# Shaping a nanobody against an adenylate/guanylate cyclase domain

The nanobody covered a surface of an adenylate/guanylate cyclase domain-containing protein where several helices meet strands and a short loop. This surface mixed acidic side chains, exposed backbone and hydrophobic patches, with a few arginines among them.

Target sequence: MSAGTEQRKLAAIMFTDMVGYSALAQRNEALAIELLEEHRRLLRSIFPHHNGHEIETAGDAFLVELASALEATRCAVEIQRGLSARNQAQPPERPIQLRIGIHVGDVVHKDGKVMGDAVNIAARIEPLAEPGGICISNAVFEQVRNKVELPLVRLGEPELKNIDAPVVAIAARSRSQSNAGRWLLRPACLCWWWLTFSCF

Starting nanobody: QVQLVESGGGLVRPGGSLRLSCAASGSISSFGAIGWYRQAPGKQRELVARIFFFGYARYADSVKGRFTISRDNAKNAVYLQMNSLKPEDTAVYYCNAQERGPGLGNYWGQGTQVTVSS

Predicted structure:
């Protein structure tokens, strides 16, 4: 009957979504398509740097599979830095901003489709990121907390089904523009230090 | 060319329900995302609900818990079940489909009017 039964594996899932695309597409379709294509070119140039596999693209959204939480986080950082640099070189009326969500967990591959809690979790935490930001689950945080140079800030809030409390990584792009060097790569996550010491 | 046709709009009292349907001329399983937008007079078109090919549904905050989007590949249709309707839900509702993969296709239906009033 089915030659391709379900294939389960552990993966890092990155979900990206372009801020304001649908409204722009309604107002100015030509500009929306132009910005959509530009962001796709940028992201697709970055995915191979991290061995990212583009599972699917749906308009302004990407679903990407990466082998580890660390590679997914580094991929997201490179994307946000690339877009920040691009936006600095553009008129302020033409920004490209993404929100990015990352989770690591089980995925199911069936008949060319990717399903499972990890995909749903990444997609559900993505809106928690600010424009130009990255939100990672606690599962991702536990794997990257001492391996990435960006500050991580715990949101400490949302009740998402089947998710541990999410942790936000904040790219320091806008403050490095306004005050040279002082706010870039702010030291230290204060996130989870209380829980880390409490749980051991 | 992909054509999208909405149906199921109408006049309903506050608290009532309606079910919108969107039929596509091509297979709905070939789209990366398909969903519903709405536009009230004098306002910009806004997202209501969108379902991605992998089954994840996203909703506007104003409709969460009241509206449900679903996809039926066998009937080649996407539905919007609208419960607990409020006067603020009055708008023209448009079906929208976005191509999967490298394509840039972004298709709109003609719209169906939903009016919620006493």
């Amino acid at each position: 009957m089915s030659a391709g039964t379900e294939q389960r594996k552990l993966a890092a899932i990155m979900f990206t979504d372009m801020v304001g695309y649908s409204a722009l597409a309604q107002r100015n379709e030509a500009l929306a398509i132009e910005l959509l294509e530009e962001h796709r070119r940028l992201l697709r140039s970055i995915f191979p740097h991290h061995n990212g596999h583009e599972i699917e693209t749906a308009g302004d959204a990407f679903l990407v599979e990466l082998a580890s939480a660390l590679e997914a986080t580094r991929c997201a950082v490179e994307i946000q830095r690339g877009l920040s640099a691009r936006n600095q070189a553009q008129p302020p009326e033409r920004p490209i901003q993404l929100r990015i969500g990352i989770h690591v967990g089980d995925v199911v591959h069936k008949d060319g489709k990717v399903m499972g809690d990890a995909v749903n979790i990444a997609a559900r935490i993505e809106p928690l990121a600010e424009p130009g930001g990255i939100c990672i689950s606690n599962a991702v945080f536990e794997q990257v907390r001492n391996k990435v140079e960006l500050p991580l800030v715990r949101l400490g809030e949302p009740e998402l089904k089947n998710i541990d409390a999410p942790v936000v990584a904040i790219a320091a792009r806008s403050r490095s523009q306004s005050n040279a060097g002082r706010w870039l790569l702010r030291p230290a996550c204060l996130c989870w230090w209380w829980l880390t010491f409490s749980c051991f | 060319q992909v054509q999208l046709v909405e149906s199921g709009g109408g006049l309903v009292r506050p608290g009532g329900s309606l079910r919108l349907s969107c039929a596509a001329s091509g297979s709905i399983s070939s789209f990366g995302a398909i969903g519903w937008y709405r536009q009230a007079p004098g306002k910009q078109r806004e997202l209501v609900a969108r379902i991605f090919f992998f089954g994840y549904a996203r909703y506007a905050d104003s409709v969460k818990g009241r509206f449900t989007i679903s996809r039926d590949n066998a009937k080649n249709a996407v539905y919007l079940q609208m419960n607990s309707l409020k006067p603020e839900d009055t708008a023209v509702y448009y079906c929208n489909a976005q191509e999967r993969g490298p394509g840039l296709g972004n298709y709109w239906g003609q719209g169906t009017q939903v009016t919620v009033s006493s």

Residues are numbered sequentially along each chain, with no antibody numbering scheme. All structures and binding effects here are model predictions, and experiments might show something different.

At the start, the binder's CDR2 loop laid aromatic rings against the target around F15, V119 and A123, and paired arginines with target D17, D60 and E126. CDR3 ran past target E56 to G59 and reached the helix bearing R40, while the framework touched target S22 and Q26. Every change was made in the binder, on the best design so far.

## Round 1: L104M

Binder L104, in CDR3, rested on target L36 and E37. With methionine there, predicted binding was essentially unchanged, and leucine stayed. M104 kept both contacts and also reached target R40. This helical face seemed to accept either flexible hydrophobic side chain, with no evident reward for extra reach.

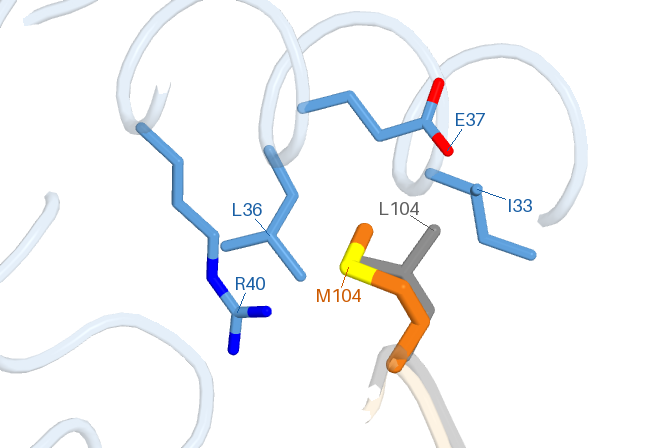
L104M beside target I33, L36, E37 and R40, with the old side chain in gray, the new one in orange and target residues in blue. Here and below, any dashes link polar atoms that lie close in one sampled model; the text follows the consensus of the predictions, so the two can differ.

## Round 2: F54L

The CDR2 ring of F54 sat against target F15, L63 and V119. The leucine variant was expected to be a weaker binder and was dropped. It could not be placed reliably on the target, so its contacts were unknown. Leucine may have been too small to cover this hydrophobic patch as the flat ring had.

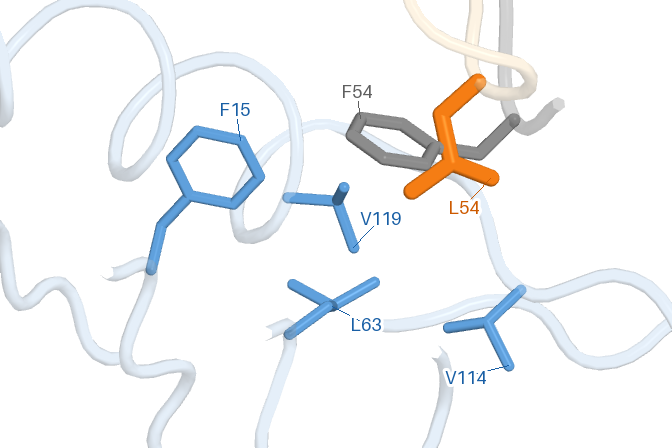
F54L with target F15, L63, V114 and V119.

## Round 3: N96Y and Q98N

In CDR3, N96 had no consistent partner, and Q98 lay against target G59. The modelled interface improved, and both changes were kept. Y96 now leaned on target S22, the shorter N98 still touched G59, and binder N106 gained a hydrogen bond to target Y21. The tyrosine plausibly filled unused space beside the helix, although the two contributions could not be separated.

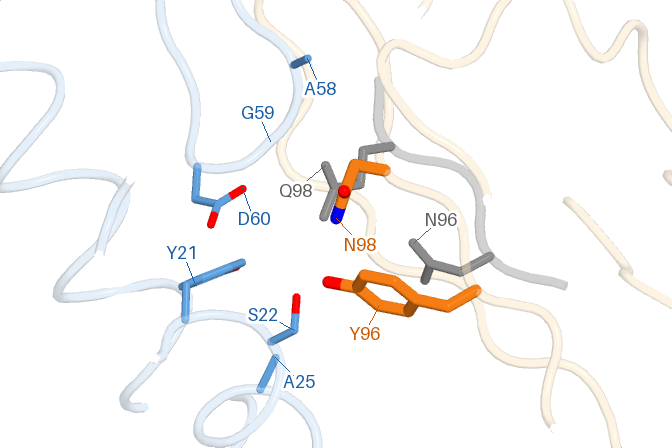
N96Y and Q98N near target Y21, S22, A25 and A58 to D60.

## Round 4: F52L and R100Y

F52 in CDR2 contacted target F15 and A58, while R100 in CDR3 lay along target E56 and formed a salt bridge with it. This pair underperformed badly in silico and was discarded. The variant had no dependable docked position. Losing the aromatic contact, the charge pair or both could have been responsible.

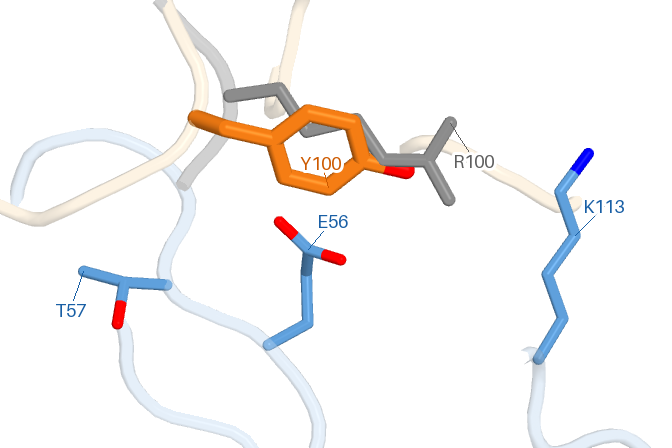
R100Y, laid onto the earlier design's pose, with target E56, T57 and K113.

## Round 5: Y56Q and N98Y

The binder's Y56, in CDR2, covered target A123 and R124, and N98 touched target G59. Together the changes were predicted to weaken binding greatly, and neither was retained. The binding geometry became too uncertain to read contacts from. Glutamine would offer the helix less flat surface, and tyrosine might crowd the glycine loop, but either explanation was tentative.

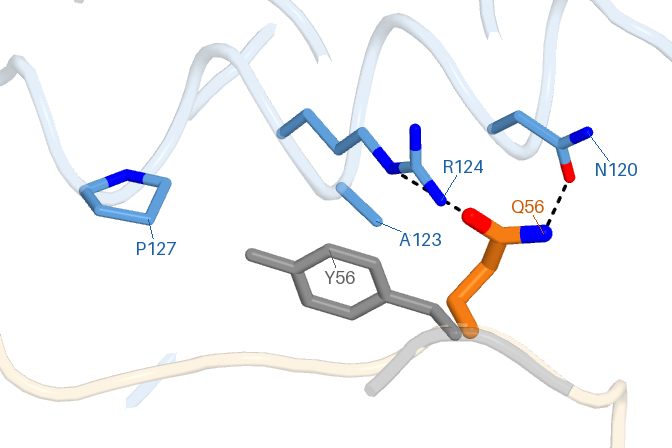
Y56Q with target N120, A123, R124 and P127.

## Round 6: P102D

P102 in CDR3 hydrogen-bonded to target R40 through its backbone. Aspartate was predicted to strengthen binding and was carried forward. D102 preserved that bond and added a salt bridge to target R44. Binder E99 also gained a backbone-to-backbone hydrogen bond with target G59, and L104 reached target I33. The new charge pair, perhaps helped by a loop freed from proline's constraint, apparently outweighed the nearby negative charge of target E54.

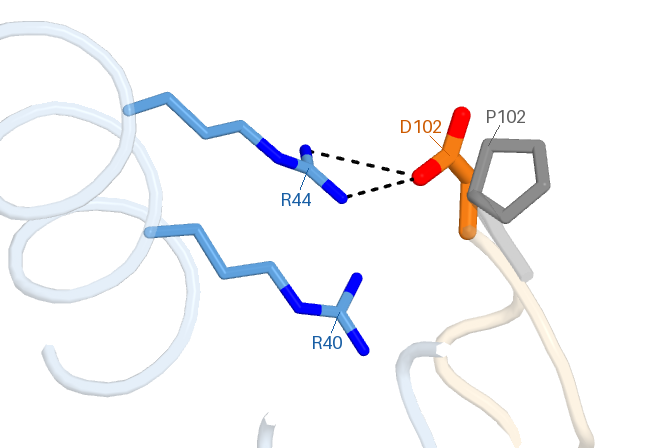
P102D beside target R40 and R44.

## Round 7: N98G

Glycine replaced N98, the binder side chain resting on target G59. The modelled interface deteriorated, so asparagine remained. G98 made no lasting contact with the target. Removing the side chain probably left a gap against the target loop and may also have loosened CDR3.

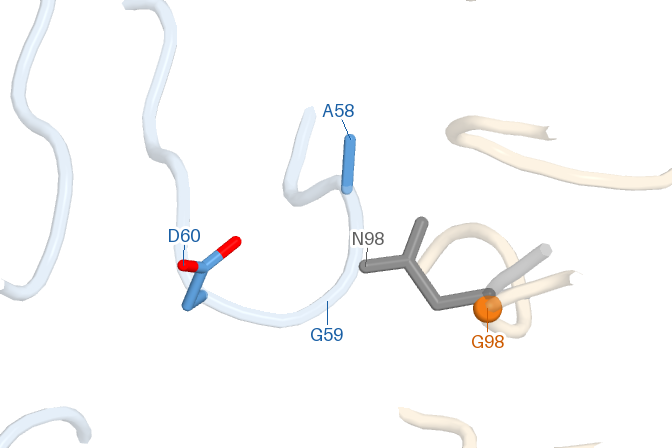
N98G with target A58, G59 and D60.

## Round 8: G32S and F54W

G32 in CDR1 only grazed target A58, whereas F54 contacted target F15, L63, V119 and A123. The variant was expected to be a much weaker binder and was set aside.

S32 touched target E56 and A58, and W54 exchanged the A123 contact for a hydrogen bond to target N120. Binder R50 and F52 also gained contacts with target A58. However, binder E99 lost its bond to target G59, L104 left target I33, and framework W108 left target Q26. Added bulk at either site may have disturbed the fit elsewhere, at a cost the local gains could not repay.

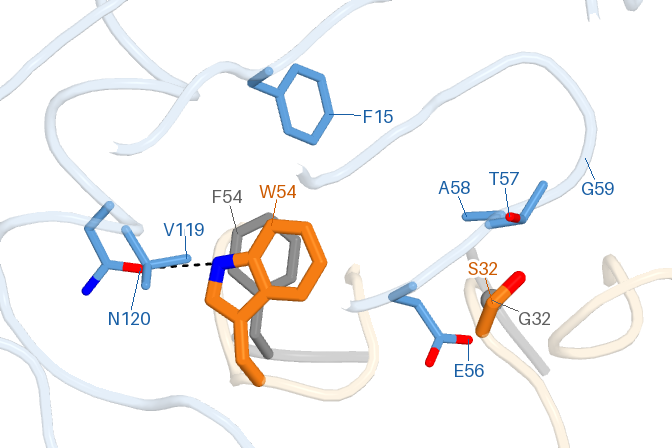
G32S and F54W among target F15, E56 to G59, V119 and N120.

## Round 9: F52N and L104F

Binder F52 lay on target F15, and L104 on target I33 and E37. The combination underperformed in silico and was not adopted. F104 added target L36 to its contacts, but N52 only brushed target F15 and A123. Among other shifts, binder F54 and R58 both lost contact with A123, and R58 came near the like-charged target R99. A small polar residue probably supported the CDR2 aromatic cluster poorly, though F104 could have shared the blame.

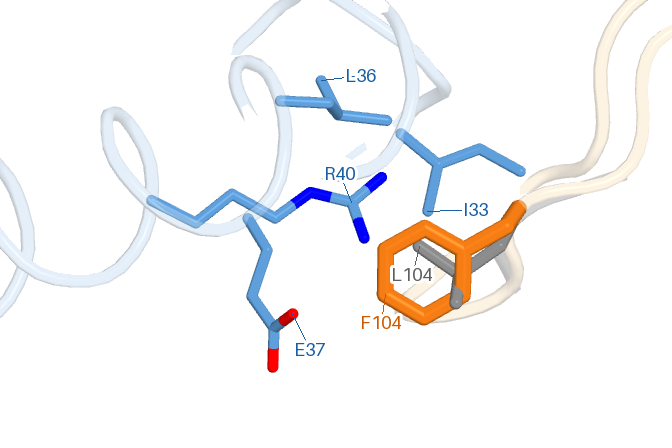
L104F with target I33, L36, E37 and R40.

## Round 10: A33N and E99S

A33 in CDR1 had no regular target contact, and E99 in CDR3 bonded backbone to backbone with target G59. The resulting design outperformed its parent in silico and became the best design so far. S99 kept the backbone bond, N33 lightly touched target A58 and D60, and binder F53 gained a contact with A58. Shedding a negative charge near an acidic surface may have helped, as may the added reach of asparagine; neither was tested alone.

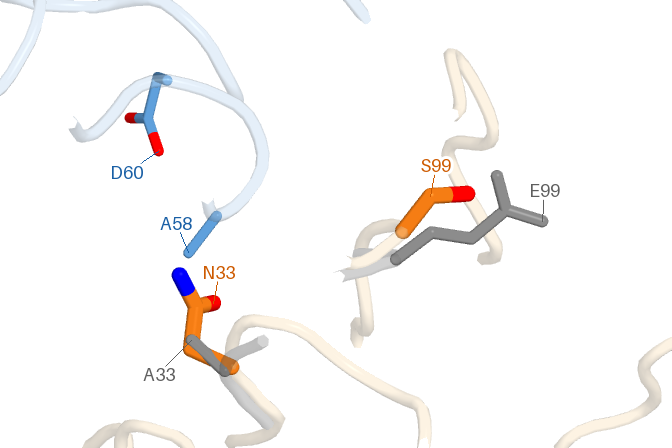
A33N and E99S near target A58 and D60.

## Round 11: F31L

F31 in CDR1 made no sustained contact with the target. With leucine in its place, the modelled interface improved, and the change was kept. L31 also stayed clear of the target, but binder N33 now hydrogen-bonded to the backbone of target A58. The effect was presumably indirect, perhaps a small resettling of CDR1.

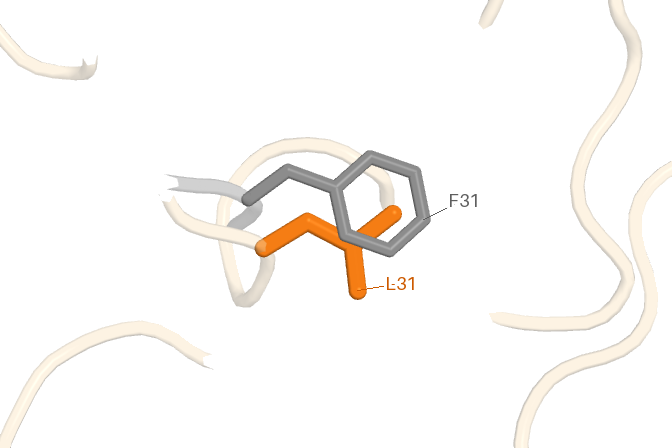
F31L, with no target residue close enough to be drawn.

## Round 12: Y96N and N106D

Binder Y96 rested on target S22, while N106 in CDR3 hydrogen-bonded to target Y21 and lay against Y21 and A25. The pair was predicted to weaken binding sharply and was rejected. Neither new residue held a target contact, and the nanobody shifted position. Binder F53, R58 and R100 lost contacts with target L63, A123 and E56, respectively. This suggested that one or both original residues helped to orient the whole binder.

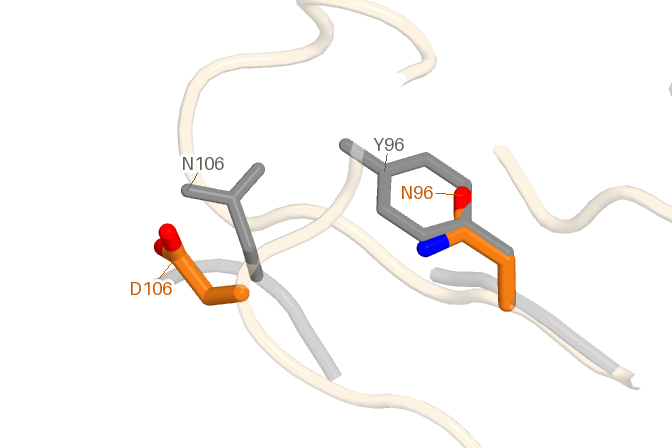
Y96N and N106D, with the old binder laid onto the new pose and no target residue close enough to be drawn.

## Round 13: N98Y and G103R

N98 touched target G59, and the backbone of G103 in CDR3 hydrogen-bonded to target R40. The variant underperformed by a wide margin in silico and was abandoned. No trustworthy binding arrangement emerged. Arginine might have been repelled by target R40 or strained a turn suited to glycine. Tyrosine at 98 had now appeared in two large setbacks, although never alone.

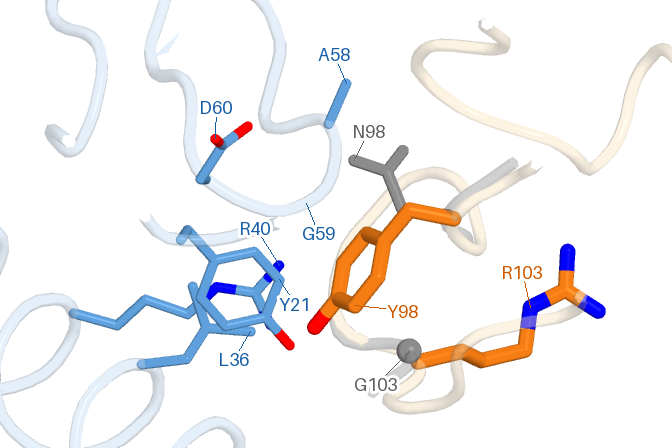
N98Y and G103R with target Y21, L36, R40 and A58 to D60.

## Round 14: R58Q and Y96N

R58 in CDR2 formed salt bridges with target D17 and E126, hydrogen-bonded to the backbone of target A123 and lay on target P127. Y96 contacted target S22. The modelled interface deteriorated severely, and both original residues stayed. Q58 and N96 only skimmed their former partners, and the losses elsewhere included binder N106's bond to target Y21. Neutral glutamine could not replace the charge pairs, which likely explained part of the decline.

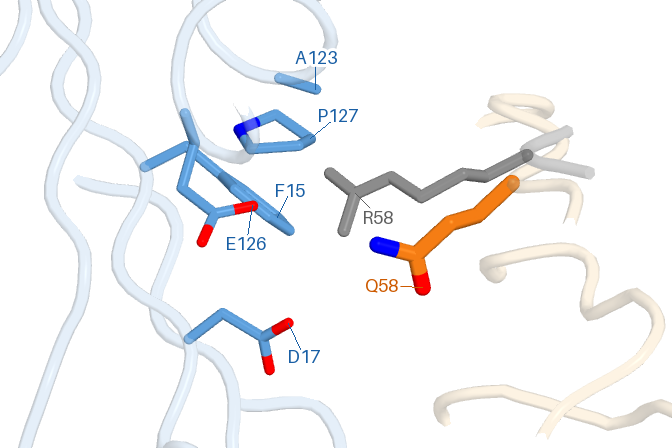
R58Q with target F15, D17, A123, E126 and P127.

## Round 15: R58N and Y96H

Here asparagine replaced the doubly salt-bridged R58, and histidine replaced the Y96 ring on target S22. A far weaker binder was expected from this pair, which was also dropped. N58 had no stable partner, and H96 scarcely reached S22. Both side chains were probably too short, and asparagine also lacked the positive charge.

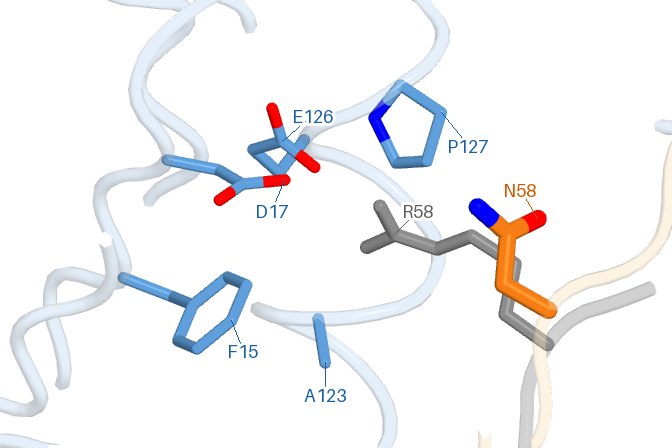
R58N with target F15, D17, A123, E126 and P127.

## Round 16: R58L

Leucine alone replaced R58, the binder's link to target D17, A123, E126 and P127. This was predicted to weaken binding greatly, so arginine was retained. L58 managed only a faint contact with P127. Because Y96 was intact, losing the arginine was enough for a large decline. All three replacements were consistent with this acidic site needing a long, positively charged side chain.

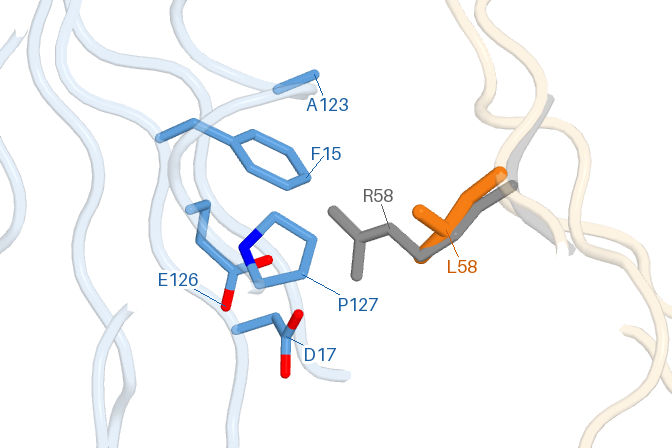
R58L with target F15, D17, A123, E126 and P127.

## The resulting design

The best design overall came from round 11 and carried F31L, A33N, N96Y, Q98N, E99S and P102D. It far outperformed the starting nanobody in silico, and its interface was modelled with confidence.

Final nanobody: QVQLVESGGGLVRPGGSLRLSCAASGSISSLGNIGWYRQAPGKQRELVARIFFFGYARYADSVKGRFTISRDNAKNAVYLQMNSLKPEDTAVYYCYANSRGDGLGNYWGQGTQVTVSS

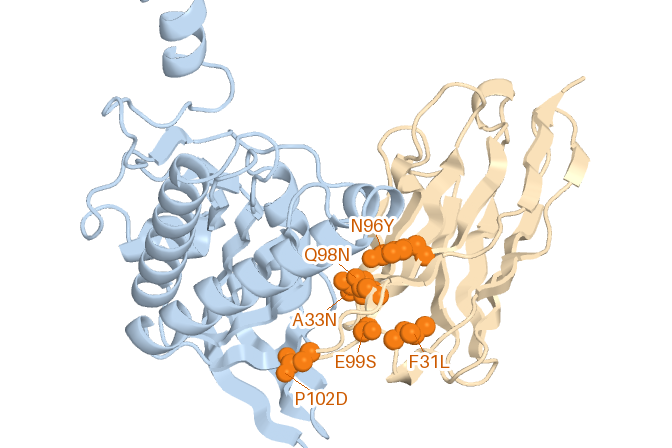
The final complex, with the target in pale blue, the binder in pale orange and side chains that differ from the start as orange spheres.

## What the predictions favor for this target

The predictions favored positive charge facing the target's acidic residues, most clearly binder R58 between target D17 and E126. Binder R50 also paired with target D17 and D60, and R100 with target E56. Near target R44, an aspartate at binder position 102 was preferred over proline.

Across the target surface around F15, V119 and A123, they favored the aromatic rings of binder F52, F54 and Y56. Only F54 was tested alone, and there phenylalanine was preferred to leucine. Target Y21, S22 and A25 appeared well served by binder Y96 and N106, while binder position 104 accepted leucine or methionine.

Along target T57 to G59 and at R40, the favored design relied largely on hydrogen bonds involving backbone atoms, made by binder N33, S99 and G101 to G103. A modest side chain such as asparagine suited position 98, and leucine at 31 seemed to help indirectly.

The predictions argued against replacing R58 with a neutral residue, shrinking F54 or removing the side chain at 98. Paired changes also cautioned, less conclusively, against giving up the rings at 52, 56 and 96, the charge at 100 or the asparagine at 106, and against added bulk at 32, 54, 98 or 103.